# Minibinder substitutions against a DUF2200 domain-containing protein

The target is a bacterial DUF2200 domain-containing protein.

Target sequence: MHQQAFLLWTAIWNYNYKINAMTTTPEHDERIATLTFASVYPHYITKVERKGRTKEELHRVITWLTGFDDKKLQDLINEKVNFKDFFAKAKLNPNAPLIKGVICGYRIEEIETPVTKQVRYLDKLVDELAKGRKMEKILREG

Starting binder: SKEEKKALYEILYAQQSAVLKAQRPARYAKIIAEDAEKKANGEPGSEDVDYDPDEIDPIADVIMREEIQEYVDSL

Predicted starting complex, target first:
Amino acid sequence: MHQQAFLLWTAIWNYNYKINAMTTTPEHDERIATLTFASVYPHYITKVERKGRTKEELHRVITWLTGFDDKKLQDLINEKVNFKDFFAKAKLNPNAPLIKGVICGYRIEEIETPVTKQVRYLDKLVDELAKGRKMEKILREG
Amino acid sequence: SKEEKKALYEILYAQQSAVLKAQRPARYAKIIAEDAEKKANGEPGSEDVDYDPDEIDPIADVIMREEIQEYVDSL
């Protein structure tokens, strides 16, 4: 028996066992809170640019939701601030609760954990931008 | 065994990304069924339930990449 093949199979099995144990809702919320904005930001850029939207439009969406200007956003990226601290530092737009519907298979209005709901607000706005929705429809005005 | 760790990372990422993509239709089907029941009871359903089947949730993608890397590094 090849020892390397056995070790590889064992490593794959152990990882699959670990990830199954980690998929409970409380652990998922904690993991989201510890992700850095910097780690997710390039994925948001790619998502909107593939659909012909711009980095400037993405920043308008982020600024509307969080109150951060471009300089503050860059500081938060450079400092690798996690989502818990990112949203704690934000001045969340008072119209953010008007963001409703489905993102990534989750109903936003049913999310109970505050930081998770705030991250999914951002996800939803980015998704609407990528889908070509008009900016005045994305930026909710009560 | 850097080469082995890199190969393991790629295998785990391919497996987990396929799992995430396979679960998505079931999650949306549940939402669509719930919305149909709400509408039958006179309540509005959710809007914008469309999704791009080729996209991975950015949050899930980052989590998956980081967890796989941490696991591989621990070996």

All structures and binding effects below are predicted by computation, not measured.

## I31M

With I31M in the starting binder's first helix, the modelled interaction gets weaker. Ile31 packs against target Val102, Gly105 and Arg107. Methionine reaches target Met22 but stops packing against Arg107, although the backbone hydrogen bond survives. The pose shifts, and binder Tyr28 loses target Val102 and Cys104. The longer side chain probably fits this loop poorly, and the starting design remains the template.

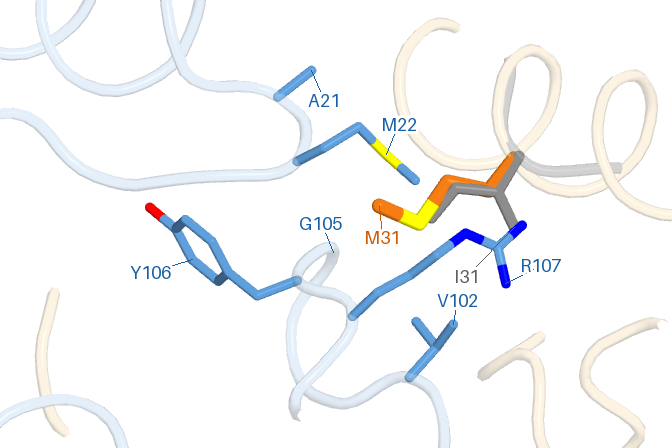
I31M (old side chain gray, new orange) near target Met22, Val102 and Arg107 (blue), with the old binder overlaid on the new pose. These views use one predicted model apiece and draw its polar contacts as dashes; the description keeps to bonds found in a majority of the models.

## I31Q, D35L, E66R and L75E

This candidate is expected to reduce affinity sharply and is dropped. Gln31 retains only target Val102, while Leu35 cannot replace the aspartate's salt bridge to target Arg107. Arg66 trades a salt bridge with target Arg31 for hydrogen bonds there and at Thr34; Glu75 hardly reaches the target. A loosened hold on Arg107 is a plausible cause, though no substitution is isolated.

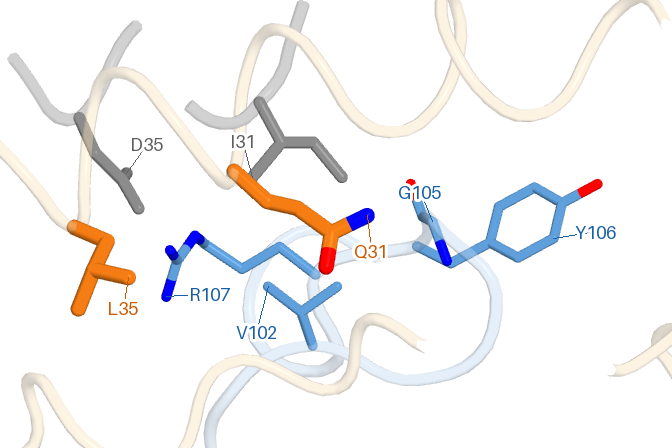
I31Q and D35L beside target Val102, Gly105, Tyr106 and Arg107.

## P58I

The modelled interaction gets stronger with P58I, early in the second helix. Proline packs only against target Tyr44, whereas isoleucine also reaches His43 and Lys47 in a shifted pose. The larger hydrophobic side chain probably covers this helical surface better. This becomes the template.

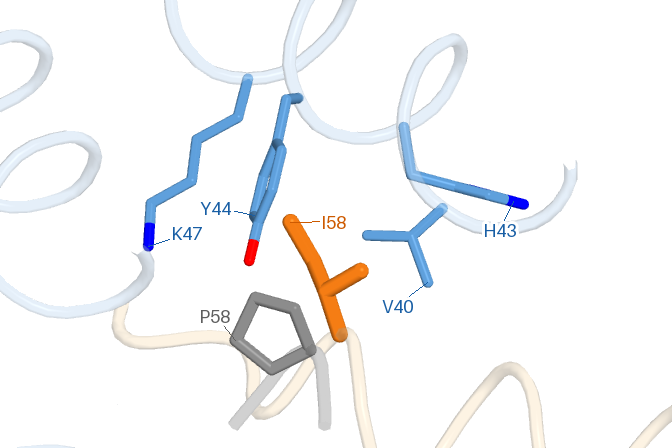
P58I with target Val40, His43, Tyr44 and Lys47.

## L20E

L20E leaves predicted affinity about the same. This first-helix leucine only grazes target Ile19, and glutamate finds no lasting partner, so there is apparently little to lose despite a pose shift. The template stays.

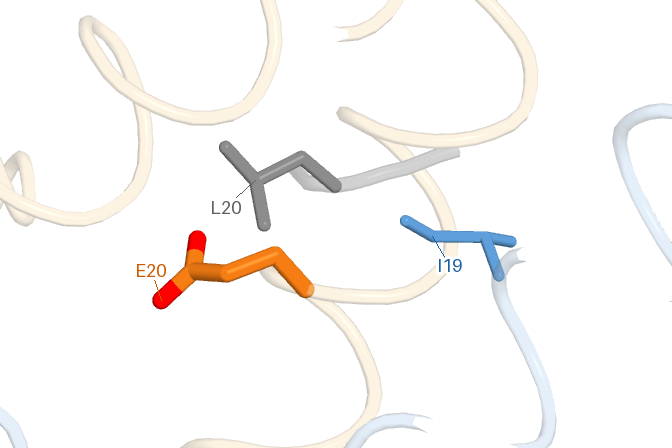
L20E near target Ile19.

## Q16H, P25K, I32K and K38R

Together, these first-helix substitutions are expected to enhance affinity, and all enter the template. His16 gives up glutamine's contacts with target Trp9, Trp13 and Asn14. Positions 25 and 32 have no stable target contacts before or after, and Arg38 keeps lysine's salt bridge to target Glu110.

Elsewhere, binder Arg27 gains a hydrogen bond to the target's Cys104 backbone, binder Val49 packs against target Val102, and binder Glu55 pairs with target Lys131. The benefit may be indirect and cannot be assigned to one substitution.

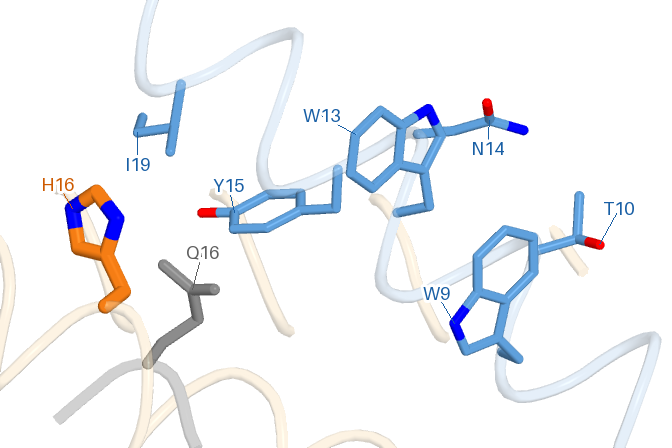
Q16H near target Trp9, Trp13 and Asn14.

## E4N, L8F, S46N and Y71F

Predicted binding holds steady with this set, which is not adopted. The phenylalanines add packing near the target's N-terminus, both against Phe6. Asn4 stays clear, and Asn46 preserves serine's hydrogen bond to target Arg107. Losses elsewhere, including binder Glu47's backbone hydrogen bond to target Val102, may offset the added packing.

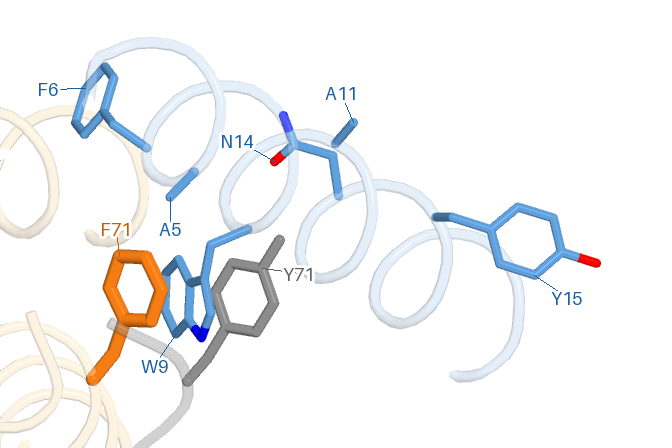
Y71F near target Phe6 and Trp9.

## H16Q

Reverting with H16Q makes no real difference to the modelled interaction. Histidine has no stable partner, and glutamine merely brushes target Tyr15 and Ile19. His16 stays, but seems unlikely to account for the earlier gain.

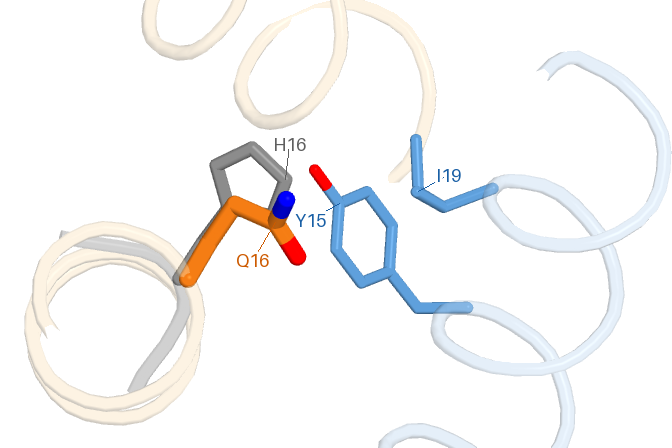
H16Q beside target Tyr15 and Ile19.

## L12F, R27T, R38H and Y71I

Here the modelled interaction gets much weaker, so the template stands. Arg27 hydrogen-bonds to target Cys104 and Tyr106, while the shorter threonine only skims Gly105. His38 loses the salt bridge to target Glu110. Phe12 adds packing on target Leu8 and Ile12, and Ile71 grazes Ala11. The pose moves, and lost contacts around the target's 102–107 loop probably outweigh those additions.

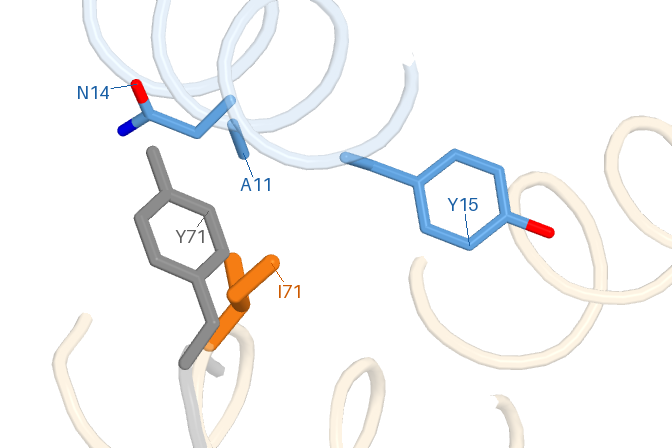
Y71I near target Ala11, Asn14 and Tyr15.

## L75M

No change in affinity is expected from L75M, and leucine is retained. At the binder's C-terminus, leucine has no stable contact and methionine scarcely meets target Met1, suggesting a peripheral position.

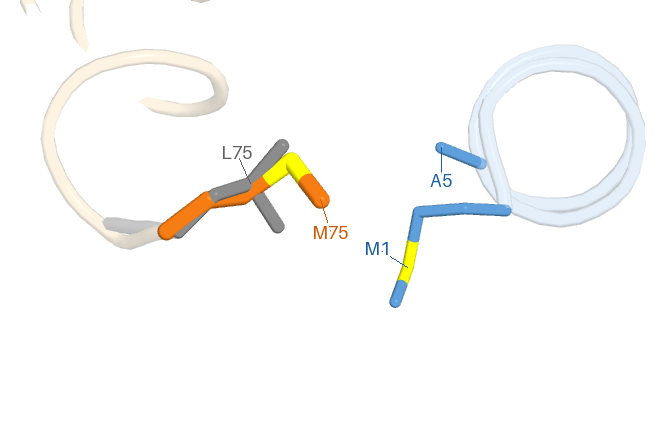
L75M near target Met1 and Ala5, with the old binder overlaid on the new pose.

## I31V

I31V leaves the modelled interaction essentially level. Valine gives up isoleucine's packing on target Val102 and Gly105 through Arg107, but hydrogen-bonds to Arg107 through its backbone. A compact, branched side chain seems easier to accommodate here than methionine. Ile31 stays.

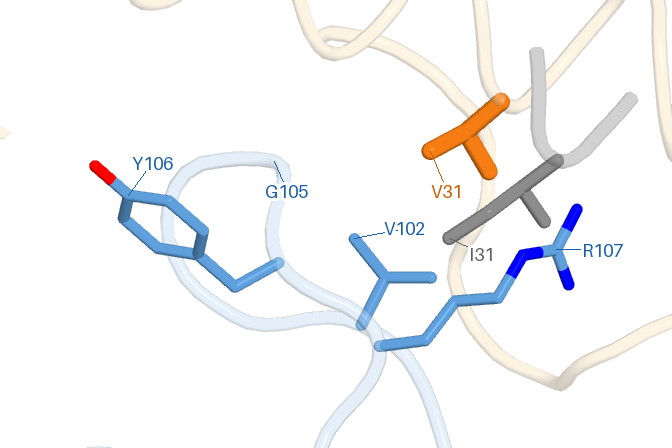
I31V facing target Val102, Gly105, Tyr106 and Arg107.

## L12E, R38Y, R65M and Y71S

This candidate is predicted to bind about as well as the template, which is kept. Glu12 gains a hydrogen bond to target Thr10, Ser71 meets target Trp9, and position 65 still only brushes target His43. Tyr38 forfeits the salt bridge to target Glu110, which therefore looks dispensable in this combination.

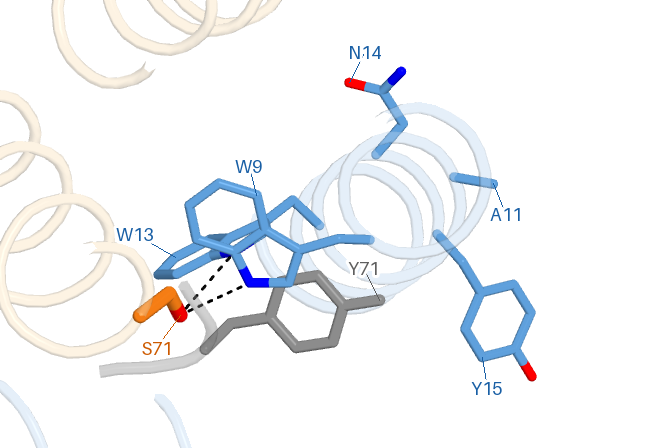
Y71S near target Trp9, Ala11 and Trp13.

## L12S

Expected affinity barely moves with L12S, so it is not carried forward. Serine touches target Phe6 where leucine has no regular partner. Again, an added contact near the target's N-terminus seems to bring little.

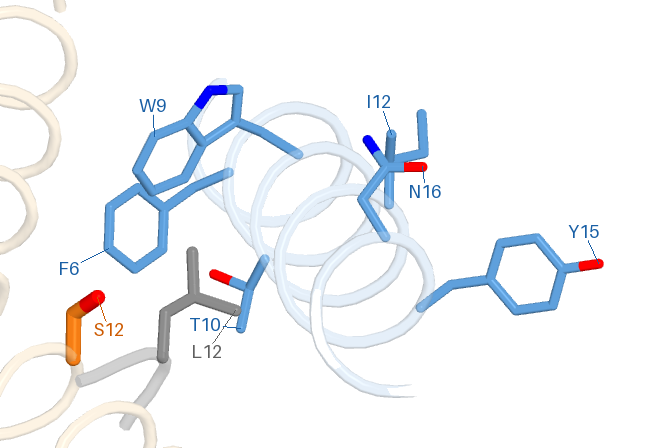
L12S near target Phe6, Trp9 and Thr10.

## V19N, R24M, R38K and E47F

A large drop in affinity is predicted for this set, which is discarded. In the template, Val19 has no stable contact, Arg24 grazes target Cys104, Arg38 pairs with target Glu110, and Glu47 makes a backbone hydrogen bond to target Val102. The candidate cannot be placed reliably on the target, so contacts cannot identify the cause.

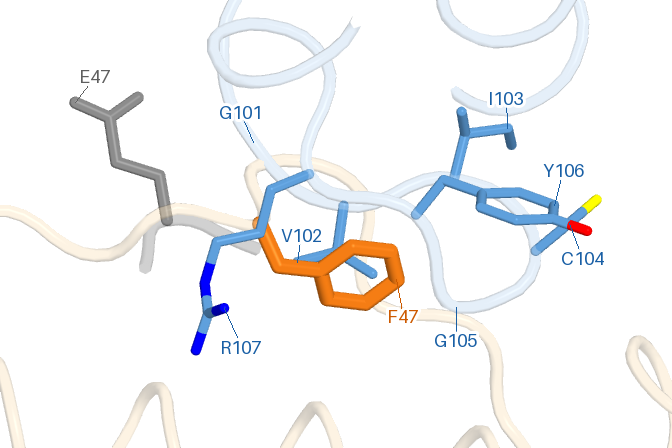
E47F near target Gly101 through Arg107, with the variant overlaid on the template's pose.

## E66N

With E66N in the second helix, the modelled interaction is about as strong as before. Neutral asparagine loses the salt bridge to target Arg31 and only skims Leu35. Binder Glu67 also pairs with that arginine, perhaps making Glu66 redundant. The template is unchanged.

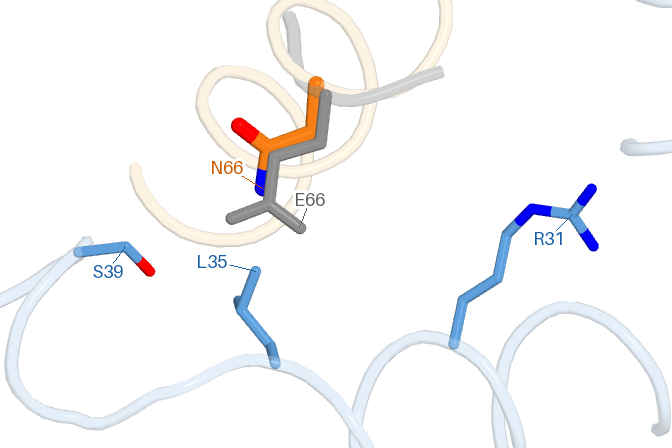
E66N beside target Arg31, Leu35 and Ser39.

## E55H

E55H, in the connecting loop, has little effect on predicted affinity and is left out. Glutamate pairs with target Lys131 but sits near the like-charged Asp127. Histidine instead hydrogen-bonds to Asp127 and packs against Cys104, plausibly an even trade.

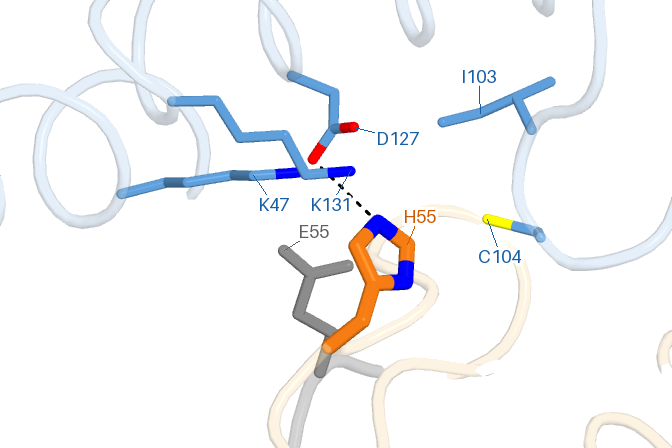
E55H among target Cys104, Asp127 and Lys131.

## D35P

D35P is expected to reduce affinity, so Asp35 stays. Proline loses the salt bridge to target Arg107 and, lacking a backbone NH, may distort the first helix. The binder's loop also loses its links from Glu47 to target Val102 and from Asp48 to target Lys124. Both charge and geometry could contribute.

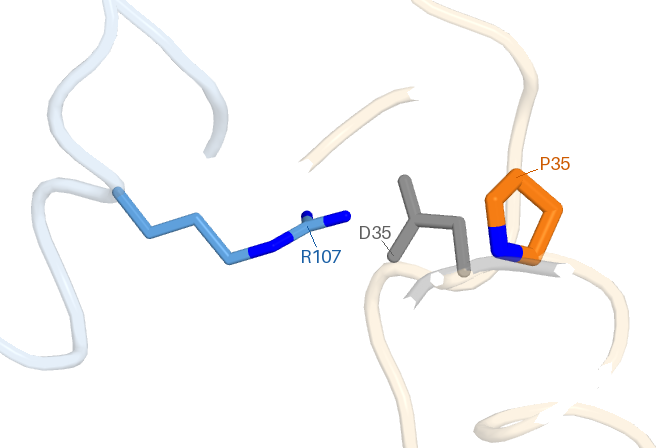
D35P opposite target Arg107.

## I11T, H16R, S46D and E47D

The modelled interaction neither strengthens nor weakens appreciably, and the template stays. Position 11 remains unengaged, Arg16 picks up target Trp9 and Trp13, and Asp47 loses the backbone hydrogen bond to target Val102. Asp46 replaces serine's hydrogen bond to target Arg107 with a salt bridge, perhaps compensating for the one binder Asp35 loses here.

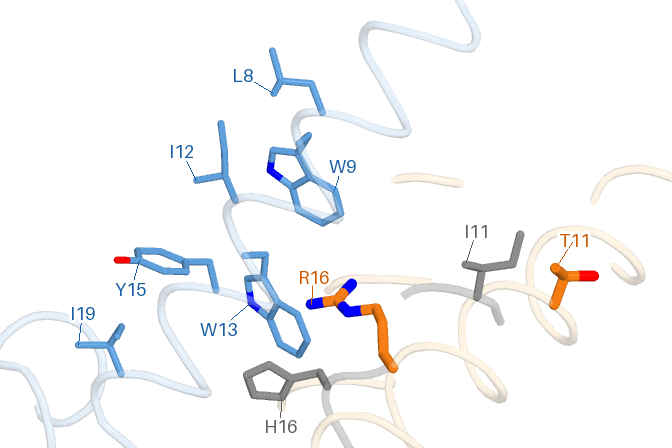
H16R and I11T near target Leu8, Trp9, Ile12 and Trp13.

## Y28H

Predicted affinity is much the same after Y28H, so tyrosine is kept. The smaller ring loses target Val102 and Cys104 but preserves packing and a hydrogen bond at the Gly105 backbone. New contacts from binder Arg24 and Glu55 to Cys104 may make up the difference.

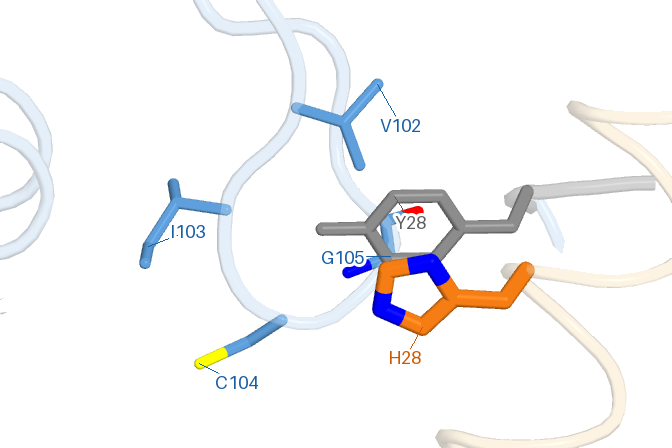
Y28H beside target Val102, Cys104 and Gly105.

## E4M, L12D, E47R and E66R

These substitutions leave expected affinity roughly unchanged and are not adopted. Met4 and Asp12 only graze the target. Arg47 keeps the backbone hydrogen bond to target Val102 and pairs with Glu128, but approaches the positive Lys124, Arg133 and Arg140. Arg66 again swaps its salt bridge for hydrogen bonds at target Arg31 and Thr34, suggesting it was not the main problem in its earlier combination.

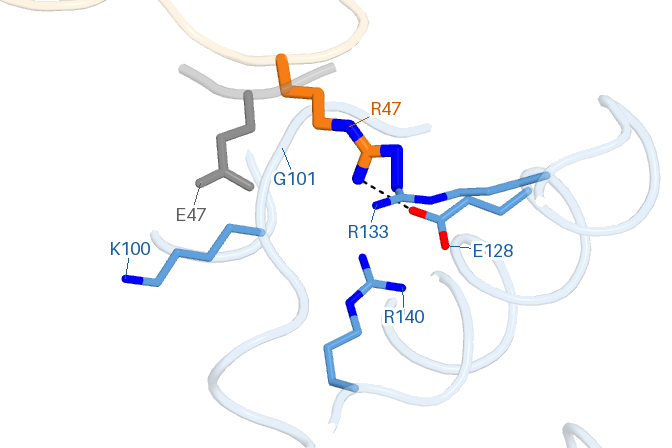
E47R near target Glu128, Arg133 and Arg140.

## What the predictions favor

The best design carries Q16H, P25K, I32K, K38R and P58I. Its interface is confidently modelled, and it is expected to bind much more strongly than the start.

Final binder: SKEEKKALYEILYAQHSAVLKAQRKARYAKIKAEDAERKANGEPGSEDVDYDPDEIDIIADVIMREEIQEYVDSL

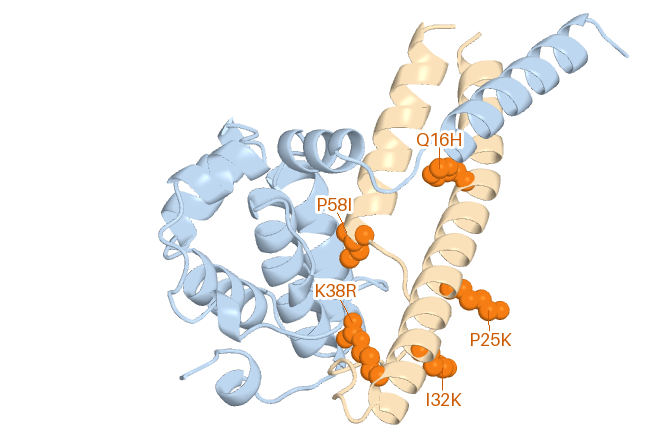
The final complex, with the target pale blue, the binder pale orange and substituted side chains as orange spheres.

The predictions favor hydrophobic side chains at binder positions 58, 59, 62 and 63, covering target Ile32, Leu35, Val40, His43, Tyr44 and Val119. Only Ile58 is tested, and it gives the only gain traceable to a single substitution.

The target's 102–107 loop appears to want a long hydrogen-bond donor at binder position 27, a polar ring at 28, and isoleucine or valine at 31. Acidic partners suit its basic residues: binder Glu34 and Asp35 meet Arg107, Asp48 meets Lys124 and Arg133, Asp57 meets Arg120, and Glu66 and Glu67 meet Arg31. Some salt bridges look expendable, including those from binder positions 55 and 66.

Avoid methionine at 31, proline at 35, and combinations that strip several contacts from the target's 102–107 loop. Extra contacts with its N-terminal segment bring no clear predicted benefit.